Interviewer: Our starting design is an 80-residue minibinder against a methyl-accepting chemotaxis protein from Pseudomonas aeruginosa.

The target sequence: AVVDSLNMDITEINTLNQEGVENLQATLRACGELETQAGRGFAVVADEVRNLAHRAQESALQIQKMIEELQVGARE

The starting binder: SLSEAEFKKLLKKIIKAAKKAKKEAQQVLQNLKQDFKDLAKKPDDDKSKEALKALKALIKNVEKEIKALDKLIKDAEKLL

In silico complex, binder last:
Amino acid sequence: AVVDSLNMDITEINTLNQEGVENLQATLRACGELETQAGRGFAVVADEVRNLAHRAQESALQIQKMIEELQVGARE
Amino acid sequence: SLSEAEFKKLLKKIIKAAKKAKKEAQQVLQNLKQDFKDLAKKPDDDKSKEALKALKALIKNVEKEIKALDKLIKDAEKLL
Repeated sequence: AVVDSLNMDITEINTLNQEGVENLQATLRACGELETQAGRGFAVVADEVRNLAHRAQESALQIQKMIEELQVGARE
Repeated sequence: SLSEAEFKKLLKKIIKAAKKAKKEAQQVLQNLKQDFKDLAKKPDDDKSKEALKALKALIKNVEKEIKALDKLIKDAEKLL
């Protein structure tokens, strides 16, 4: 039951990571058009968001693996 | 099967990883909110409105991720 809560939590985090990639792409597209017209940098923000999405996905996979190890250990 | 000590060791690793991810997301959130404020001060046009809308959606998503990480941390701490 409590291990099931961890699975639900990591599943929600993975869903949010997928939504984050979509929001990132929309933000980069909109900001890229603004940068072209204004010549101002959202490039720093875009790099930070891209790095966050990458690191968030890496972290979620590591956490998911550890939760799976807990599940296997608990079932024996 | 996992011993109690091994089980708790894994939980502590999960908590540590989730806390690191939360801290990184909080730093990004702070930067995004500042960018939103800066962009909102500029003269308004359709492309600026679209960028603000997209940035607001991204901010909301990062806020949700921070809450989800906090919930994971709390749920894992309950098992210790």

How does it sit?

Designer: The structures and outcomes here are all computed predictions, with no binding measurements behind them. The binder lays two helices along a largely helical surface. Its first helix runs from target L70 past I63 and L52 to F42, and its second returns past target T27, L16 and I13 to L6. Much of the contact is hydrophobic, with salt bridges from binder E24 to target R55 and binder K71 to target D9.

Interviewer: Take that as the parent sequence. Does the binder mutation A18L weaken binding?

Designer: Yes, severely, in the prediction. A18, on the first helix, only grazes target I63, and the mutant has no reliable bound pose. Leucine may be too bulky for that space.

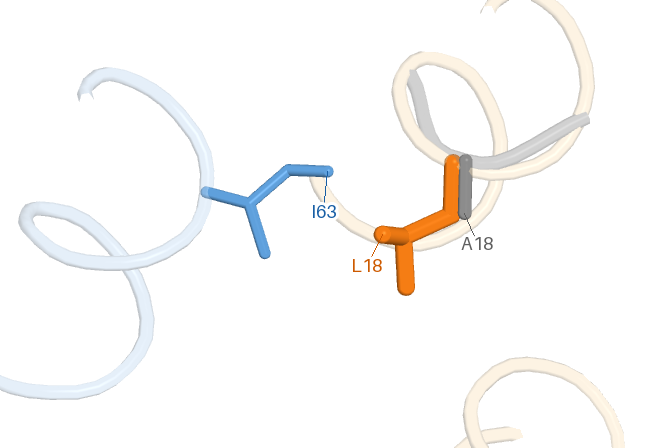
A18L beside target I63, overlaid on the parent pose, with the old side chain gray, the new one orange and target residues blue. Throughout, dashed lines are the polar contacts of just the one model drawn; some don't hold up in repeat predictions, and the text doesn't count them.

Interviewer: Give a verdict on A76I: tighter, looser or the same?

Designer: Much looser, as modelled. A76, late in the second helix, just brushes target L6, and with isoleucine the binder cannot be placed confidently. A beta-branched side chain may fit this helical site poorly, though the contacts don't establish that.

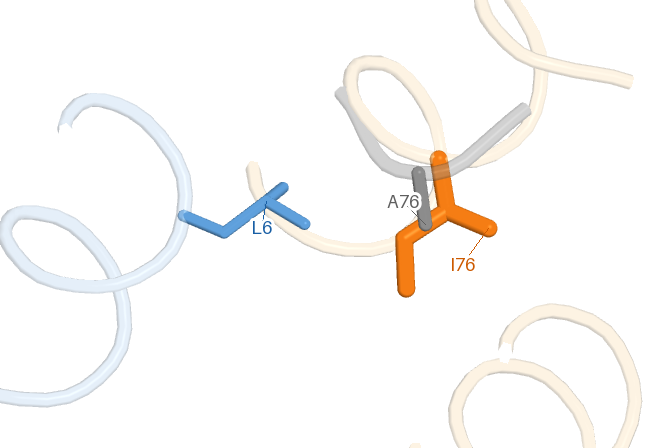
A76I with target L6.

Interviewer: Which direction does affinity move with N31L?

Designer: Sharply upward, by prediction. N31, on the first helix, hydrogen-bonds to target E48, whereas leucine rests against target V45. Binder L55 and L58 also gain contacts with target T27 and L24, respectively. Hydrophobic packing seems worth more here than the hydrogen bond. This mutant becomes the parent sequence.

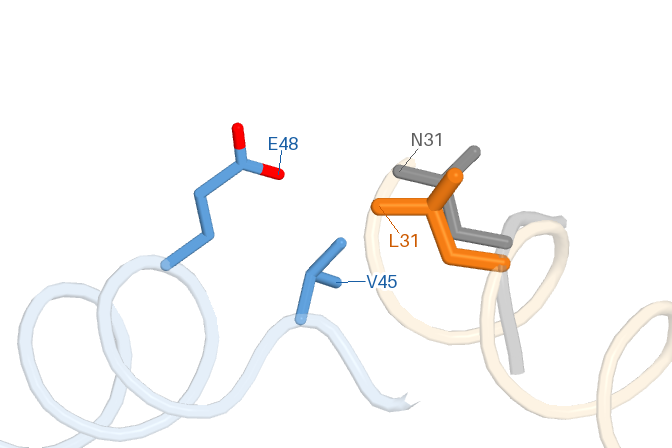
N31L with target V45 and E48.

Interviewer: Suppose the parent sequence acquires L69R. Where would binding go?

Designer: Far downward, most likely. L69, on the second helix, lies against target I13, and the arginine mutant finds no convincing pose. I infer that burying a charge against that hydrophobic side chain is costly.

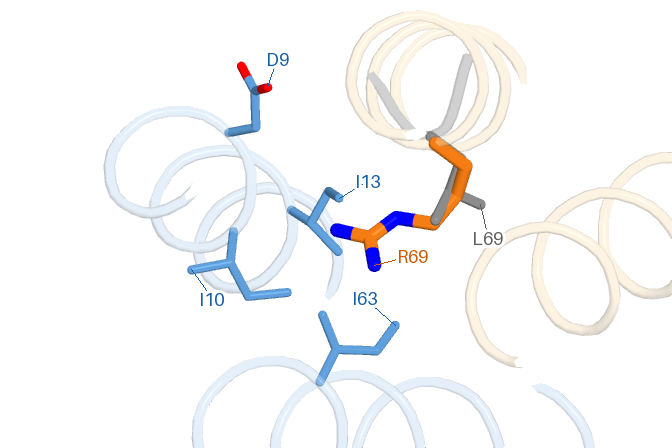
L69R overlaid on the parent pose, with target D9, I10, I13 and I63.

Interviewer: Do D35L and L69K together weaken binding?

Designer: Yes, the predicted loss is large. In the parent, first-helix D35 meets target F42 and L69 meets target I13, but the mutant's placement is uncertain. Another positive charge at 69 is my suspect, although the pair doesn't separate the two effects.

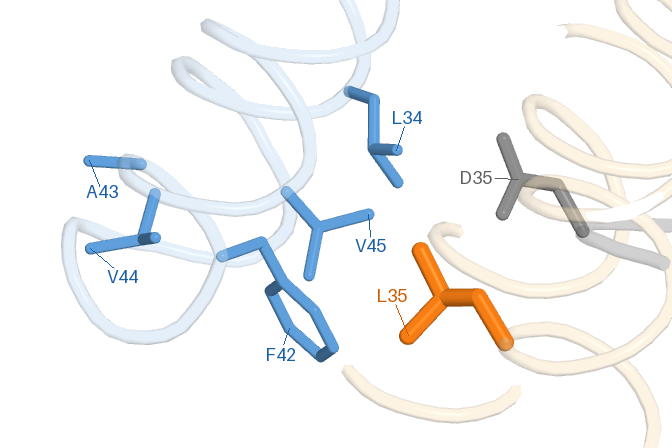
D35L with target L34, F42 and V45.

Interviewer: Your verdict on D35V with A54E?

Designer: Much looser in the model, with no dependable pose. Besides the contact between D35 and target F42, the parent has second-helix A54 nestled against target T27, hydrogen-bonding through its backbone. Glutamate could be awkward in such close quarters, but this mutant alone cannot assign blame.

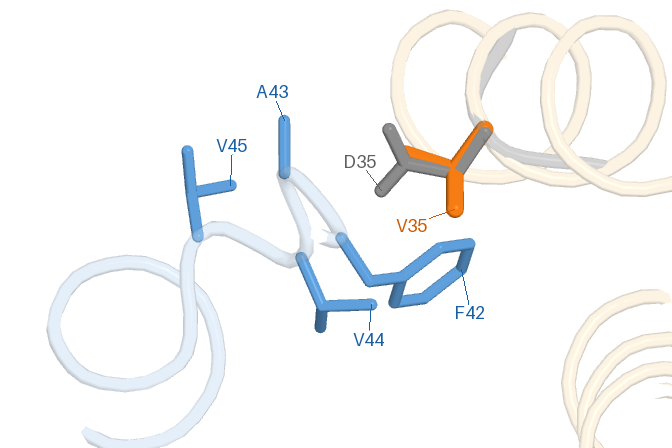
D35V overlaid on the parent pose, with target F42, A43, V44 and V45.

Interviewer: Which way does affinity move with L10I and E65Q?

Designer: Upward, as computed. On the first helix, I10 keeps leucine's contacts with target M66, E69 and L70. On the second, Q65 skims target L16, N17 and A56, much as glutamate does. Binder L31 gains contact with target E48. Removing a charge at the interface may help, but the contacts don't clearly explain the gain. Both mutations join the parent sequence.

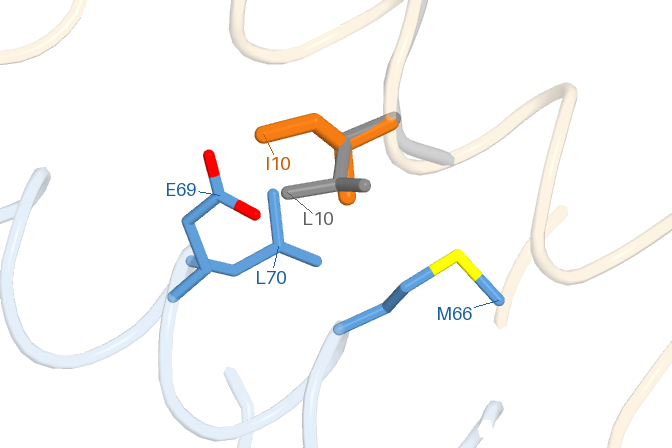
L10I with target M66, E69 and L70.

Interviewer: If that parent acquires E50K and L69Y, where would binding move?

Designer: Probably nowhere; the prediction stays flat, so neither is kept. Binder position 50, on the second helix, hardly reaches target A30 with either charge. Y69 sits against target I13 as leucine does, suggesting that the earlier trouble at 69 comes from charge more than size.

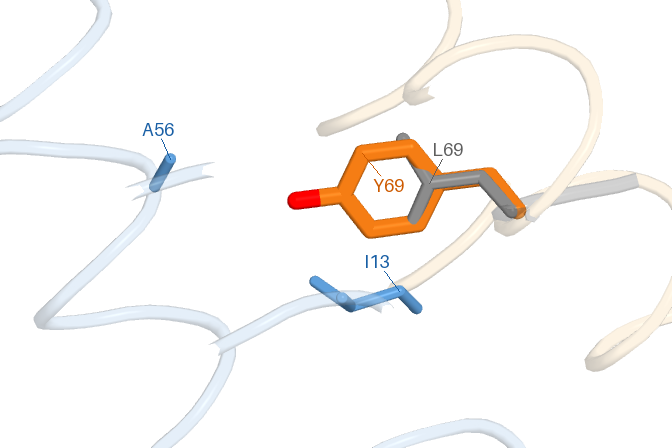
L69Y with target I13 and A56.

Interviewer: Does A21M weaken binding?

Designer: No, predicted binding looks unaffected. First-helix A21 scarcely meets target S59, while methionine reaches both A56 and S59. Binder Q65 gains packing with target L16, and binder L39 loses target A38. The changes may offset each other, and the parent sequence stands.

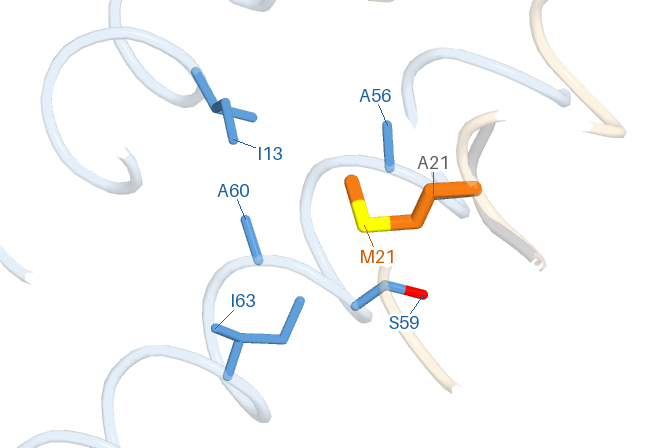
A21M with target A56, S59, A60 and I63.

Interviewer: Tighter, looser or the same for Q27R with S48A?

Designer: The same, by prediction. First-helix Q27 has no consistent partner, while arginine forms a salt bridge with target E48 but also approaches target R55, so repulsion may cancel attraction. Binder position 48, on the second helix, only brushes target L34 either way. Neither mutation is retained.

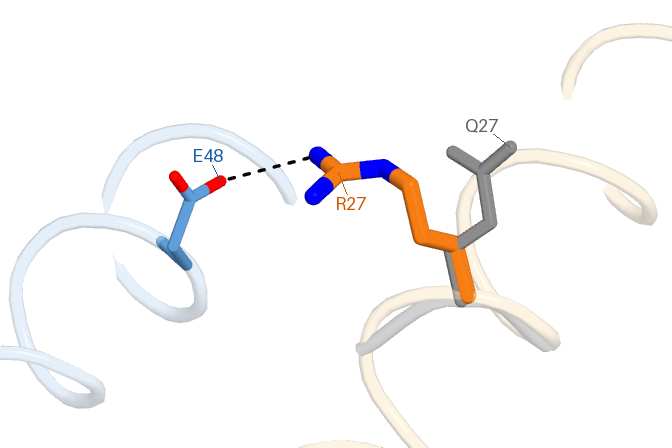
Q27R with target E48.

Interviewer: Which direction does affinity take with L58K and L72Y?

Designer: Steeply downward in the model, leaving no trustworthy pose. Both leucines are on the second helix, with L58 against target N23, L24, F42 and V49, and L72 against target L6, D9, I13 and I63. Lysine may bury a charge and tyrosine may crowd its site; either could be responsible.

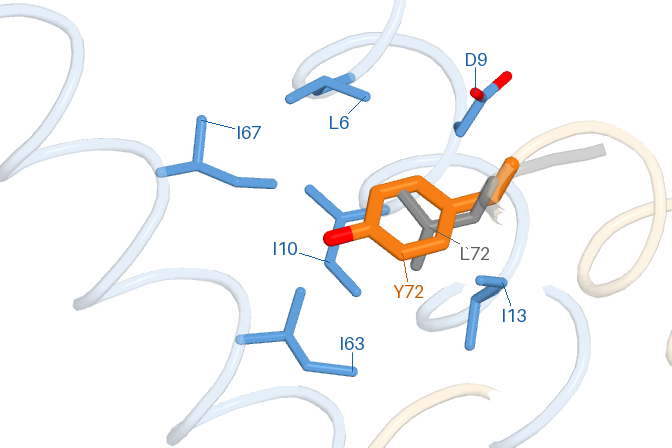
L72Y overlaid on the parent pose, with target L6, D9, I13 and I63.

Interviewer: Imagine the parent sequence with L55Y and K64R. Would binding move?

Designer: It is expected to stay level. On the second helix, Y55 preserves leucine's contacts with target T27 and F42, and R64 lies along target L16 as lysine does. The replacements seem to do the same jobs. A new backbone hydrogen bond from binder S1 to target E76 brings no evident benefit, and the parent is unchanged.

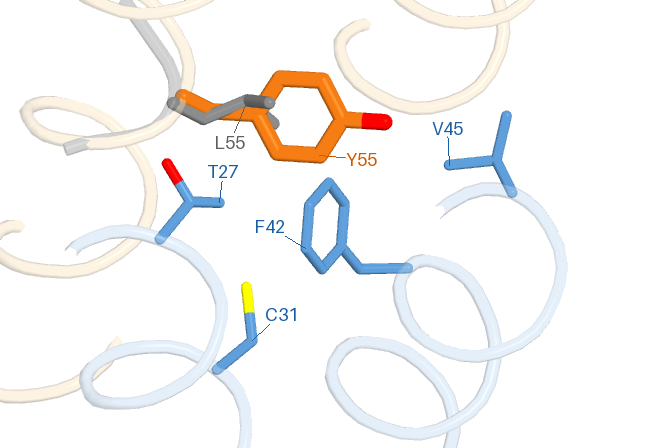
L55Y with target T27, C31, F42 and V45.

Interviewer: Do K13G and D35V weaken binding?

Designer: No, modelled binding holds steady, and neither is carried forward. On the first helix, glycine gives up most of lysine's contact with target M66, while valine turns a glancing approach to target F42 and V45 into packing. These may balance. Tolerance of V35 here also points toward A54E in the earlier pair, although the parent differs.

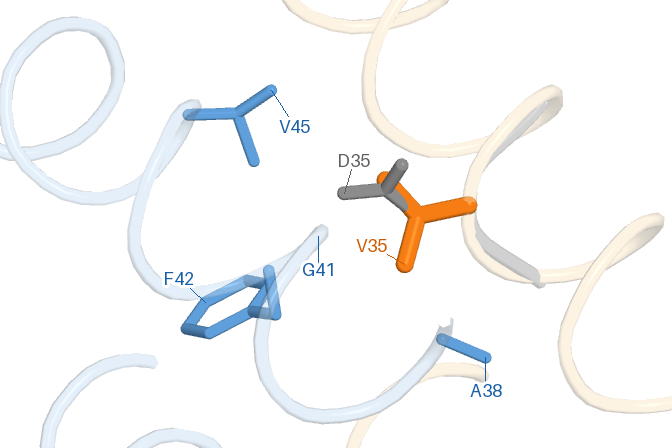
D35V with target A38, G41, F42 and V45.

Interviewer: What is the verdict on F7W with L11F?

Designer: Looser, the prediction says. Both first-helix positions still touch target L70, and tryptophan adds target V2 and A74, but binder I14 loses target I67. The larger rings may disturb neighbouring packing, though I can't single out either.

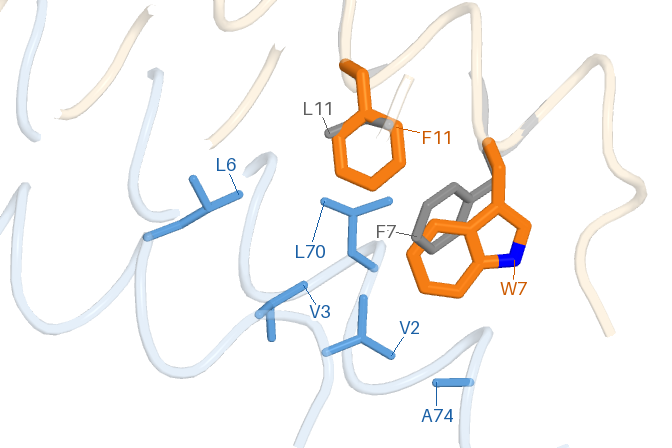
F7W and L11F with target V2, L6, L70 and A74.

Interviewer: Where does affinity go with A54V and K71R?

Designer: Nowhere much, as computed. V54 keeps alanine's packing and backbone hydrogen bond with target T27 and adds target A26, while binder A51 loses target C31. Farther along the second helix, R71 moves the salt bridge from target D9 to E12. These look like even trades, and the parent stays.

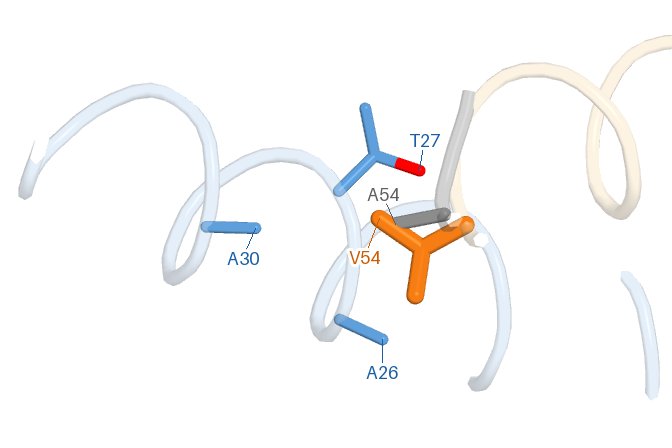
A54V with target A26, T27 and A30.

Interviewer: Were the parent sequence to acquire L11I and L39F, which way would binding shift?

Designer: Probably neither way, going by the model. These first-helix positions keep their partners, target L70 for 11 and target L34 and A38 for 39, although binder L31 loses target V45. The hydrophobic swaps appear tolerated, but aren't adopted.

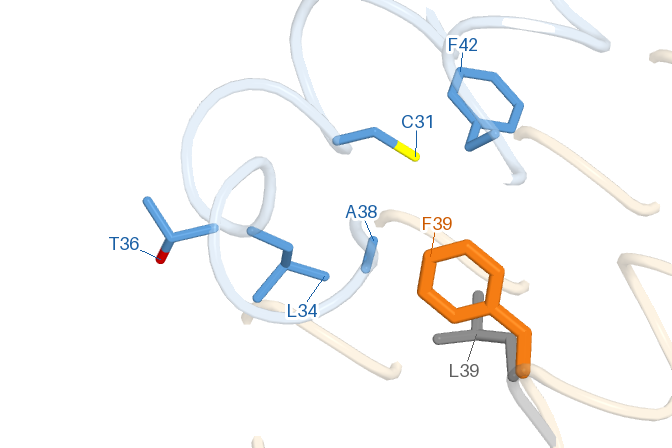
L39F with target L34, A38 and F42.

Interviewer: Does A21M combined with A25H weaken binding?

Designer: No, it is predicted to strengthen it. M21 again reaches target A56 and S59, and H25, one turn along, meets target L52 as alanine does. Binder Q65 now packs against target L16 and N17 and hydrogen-bonds to the L16 backbone, while binder E24 loses packing with target R55 but keeps the salt bridge. Since A21M alone is neutral, histidine seems to matter, by itself or with methionine. Both enter the parent sequence.

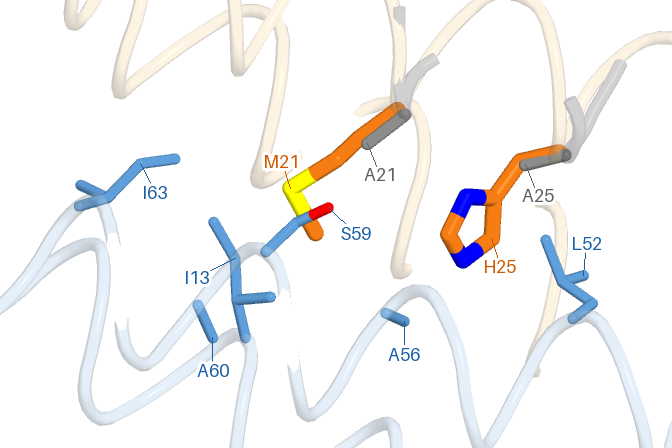
A21M and A25H with target L52, A56, S59 and I63.

Interviewer: Tighter, looser or the same with A76K?

Designer: About the same, as predicted, so it is left out. Where alanine grazes target L6, lysine contacts V2 and L6 and hydrogen-bonds to S5. However, binder L72 loses target I13 and I63, and binder L11 loses target L70, perhaps cancelling the gain. Since lysine fits, size alone seems unlikely to explain A76I.

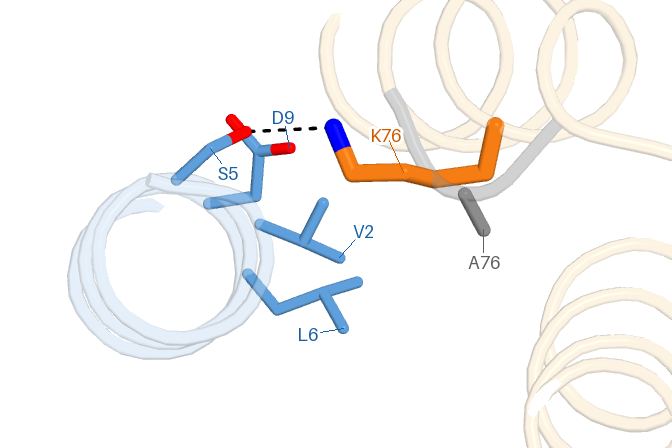
A76K with target V2, S5, L6 and D9.

Interviewer: Which design comes out best overall?

Designer: The one carrying L10I, A21M, A25H, N31L and E65Q. It has a confidently modelled interface and is predicted to bind far better than the start.

Its sequence: SLSEAEFKKILKKIIKAAKKMKKEHQQVLQLLKQDFKDLAKKPDDDKSKEALKALKALIKNVEKQIKALDKLIKDAEKLL

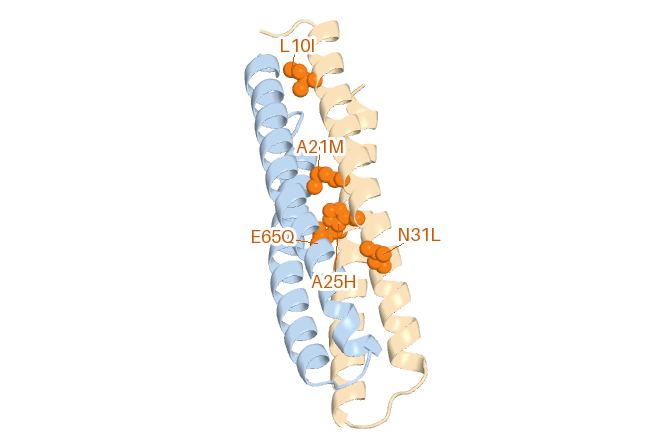
The whole final complex, with the target pale blue, the binder pale orange and the side chains that differ from the start as orange spheres.

Interviewer: So what does this target want from a binder?

Designer: The predictions favor a long hydrophobic face across both helices. On the first, binder F7, I10, L11 and I14 cover target M66, I67 and L70, while binder V28, L31 and L32 cover target V45, V49 and L52. Leucine at 31 is the clearest single gain, and M21 with H25 helps as a pair. On the second helix, binder L55 and L58 meet target F42, and binder L69 and L72 meet target I13. Polar contacts accompany this face: the amides of binder N61 and Q65 bond to the backbone of target L16, and binder E24 and K71 pair with target R55 and D9.

The predictions also favor keeping alanine over leucine at binder position 18, and avoiding isoleucine at 76 and positive charge at 69. Charge at 54 or 58, tyrosine at 72 and larger rings at 7 and 11 are suspect, though only from paired mutations. Extra contacts often bring no predicted gain, so judge each alongside the packing lost elsewhere.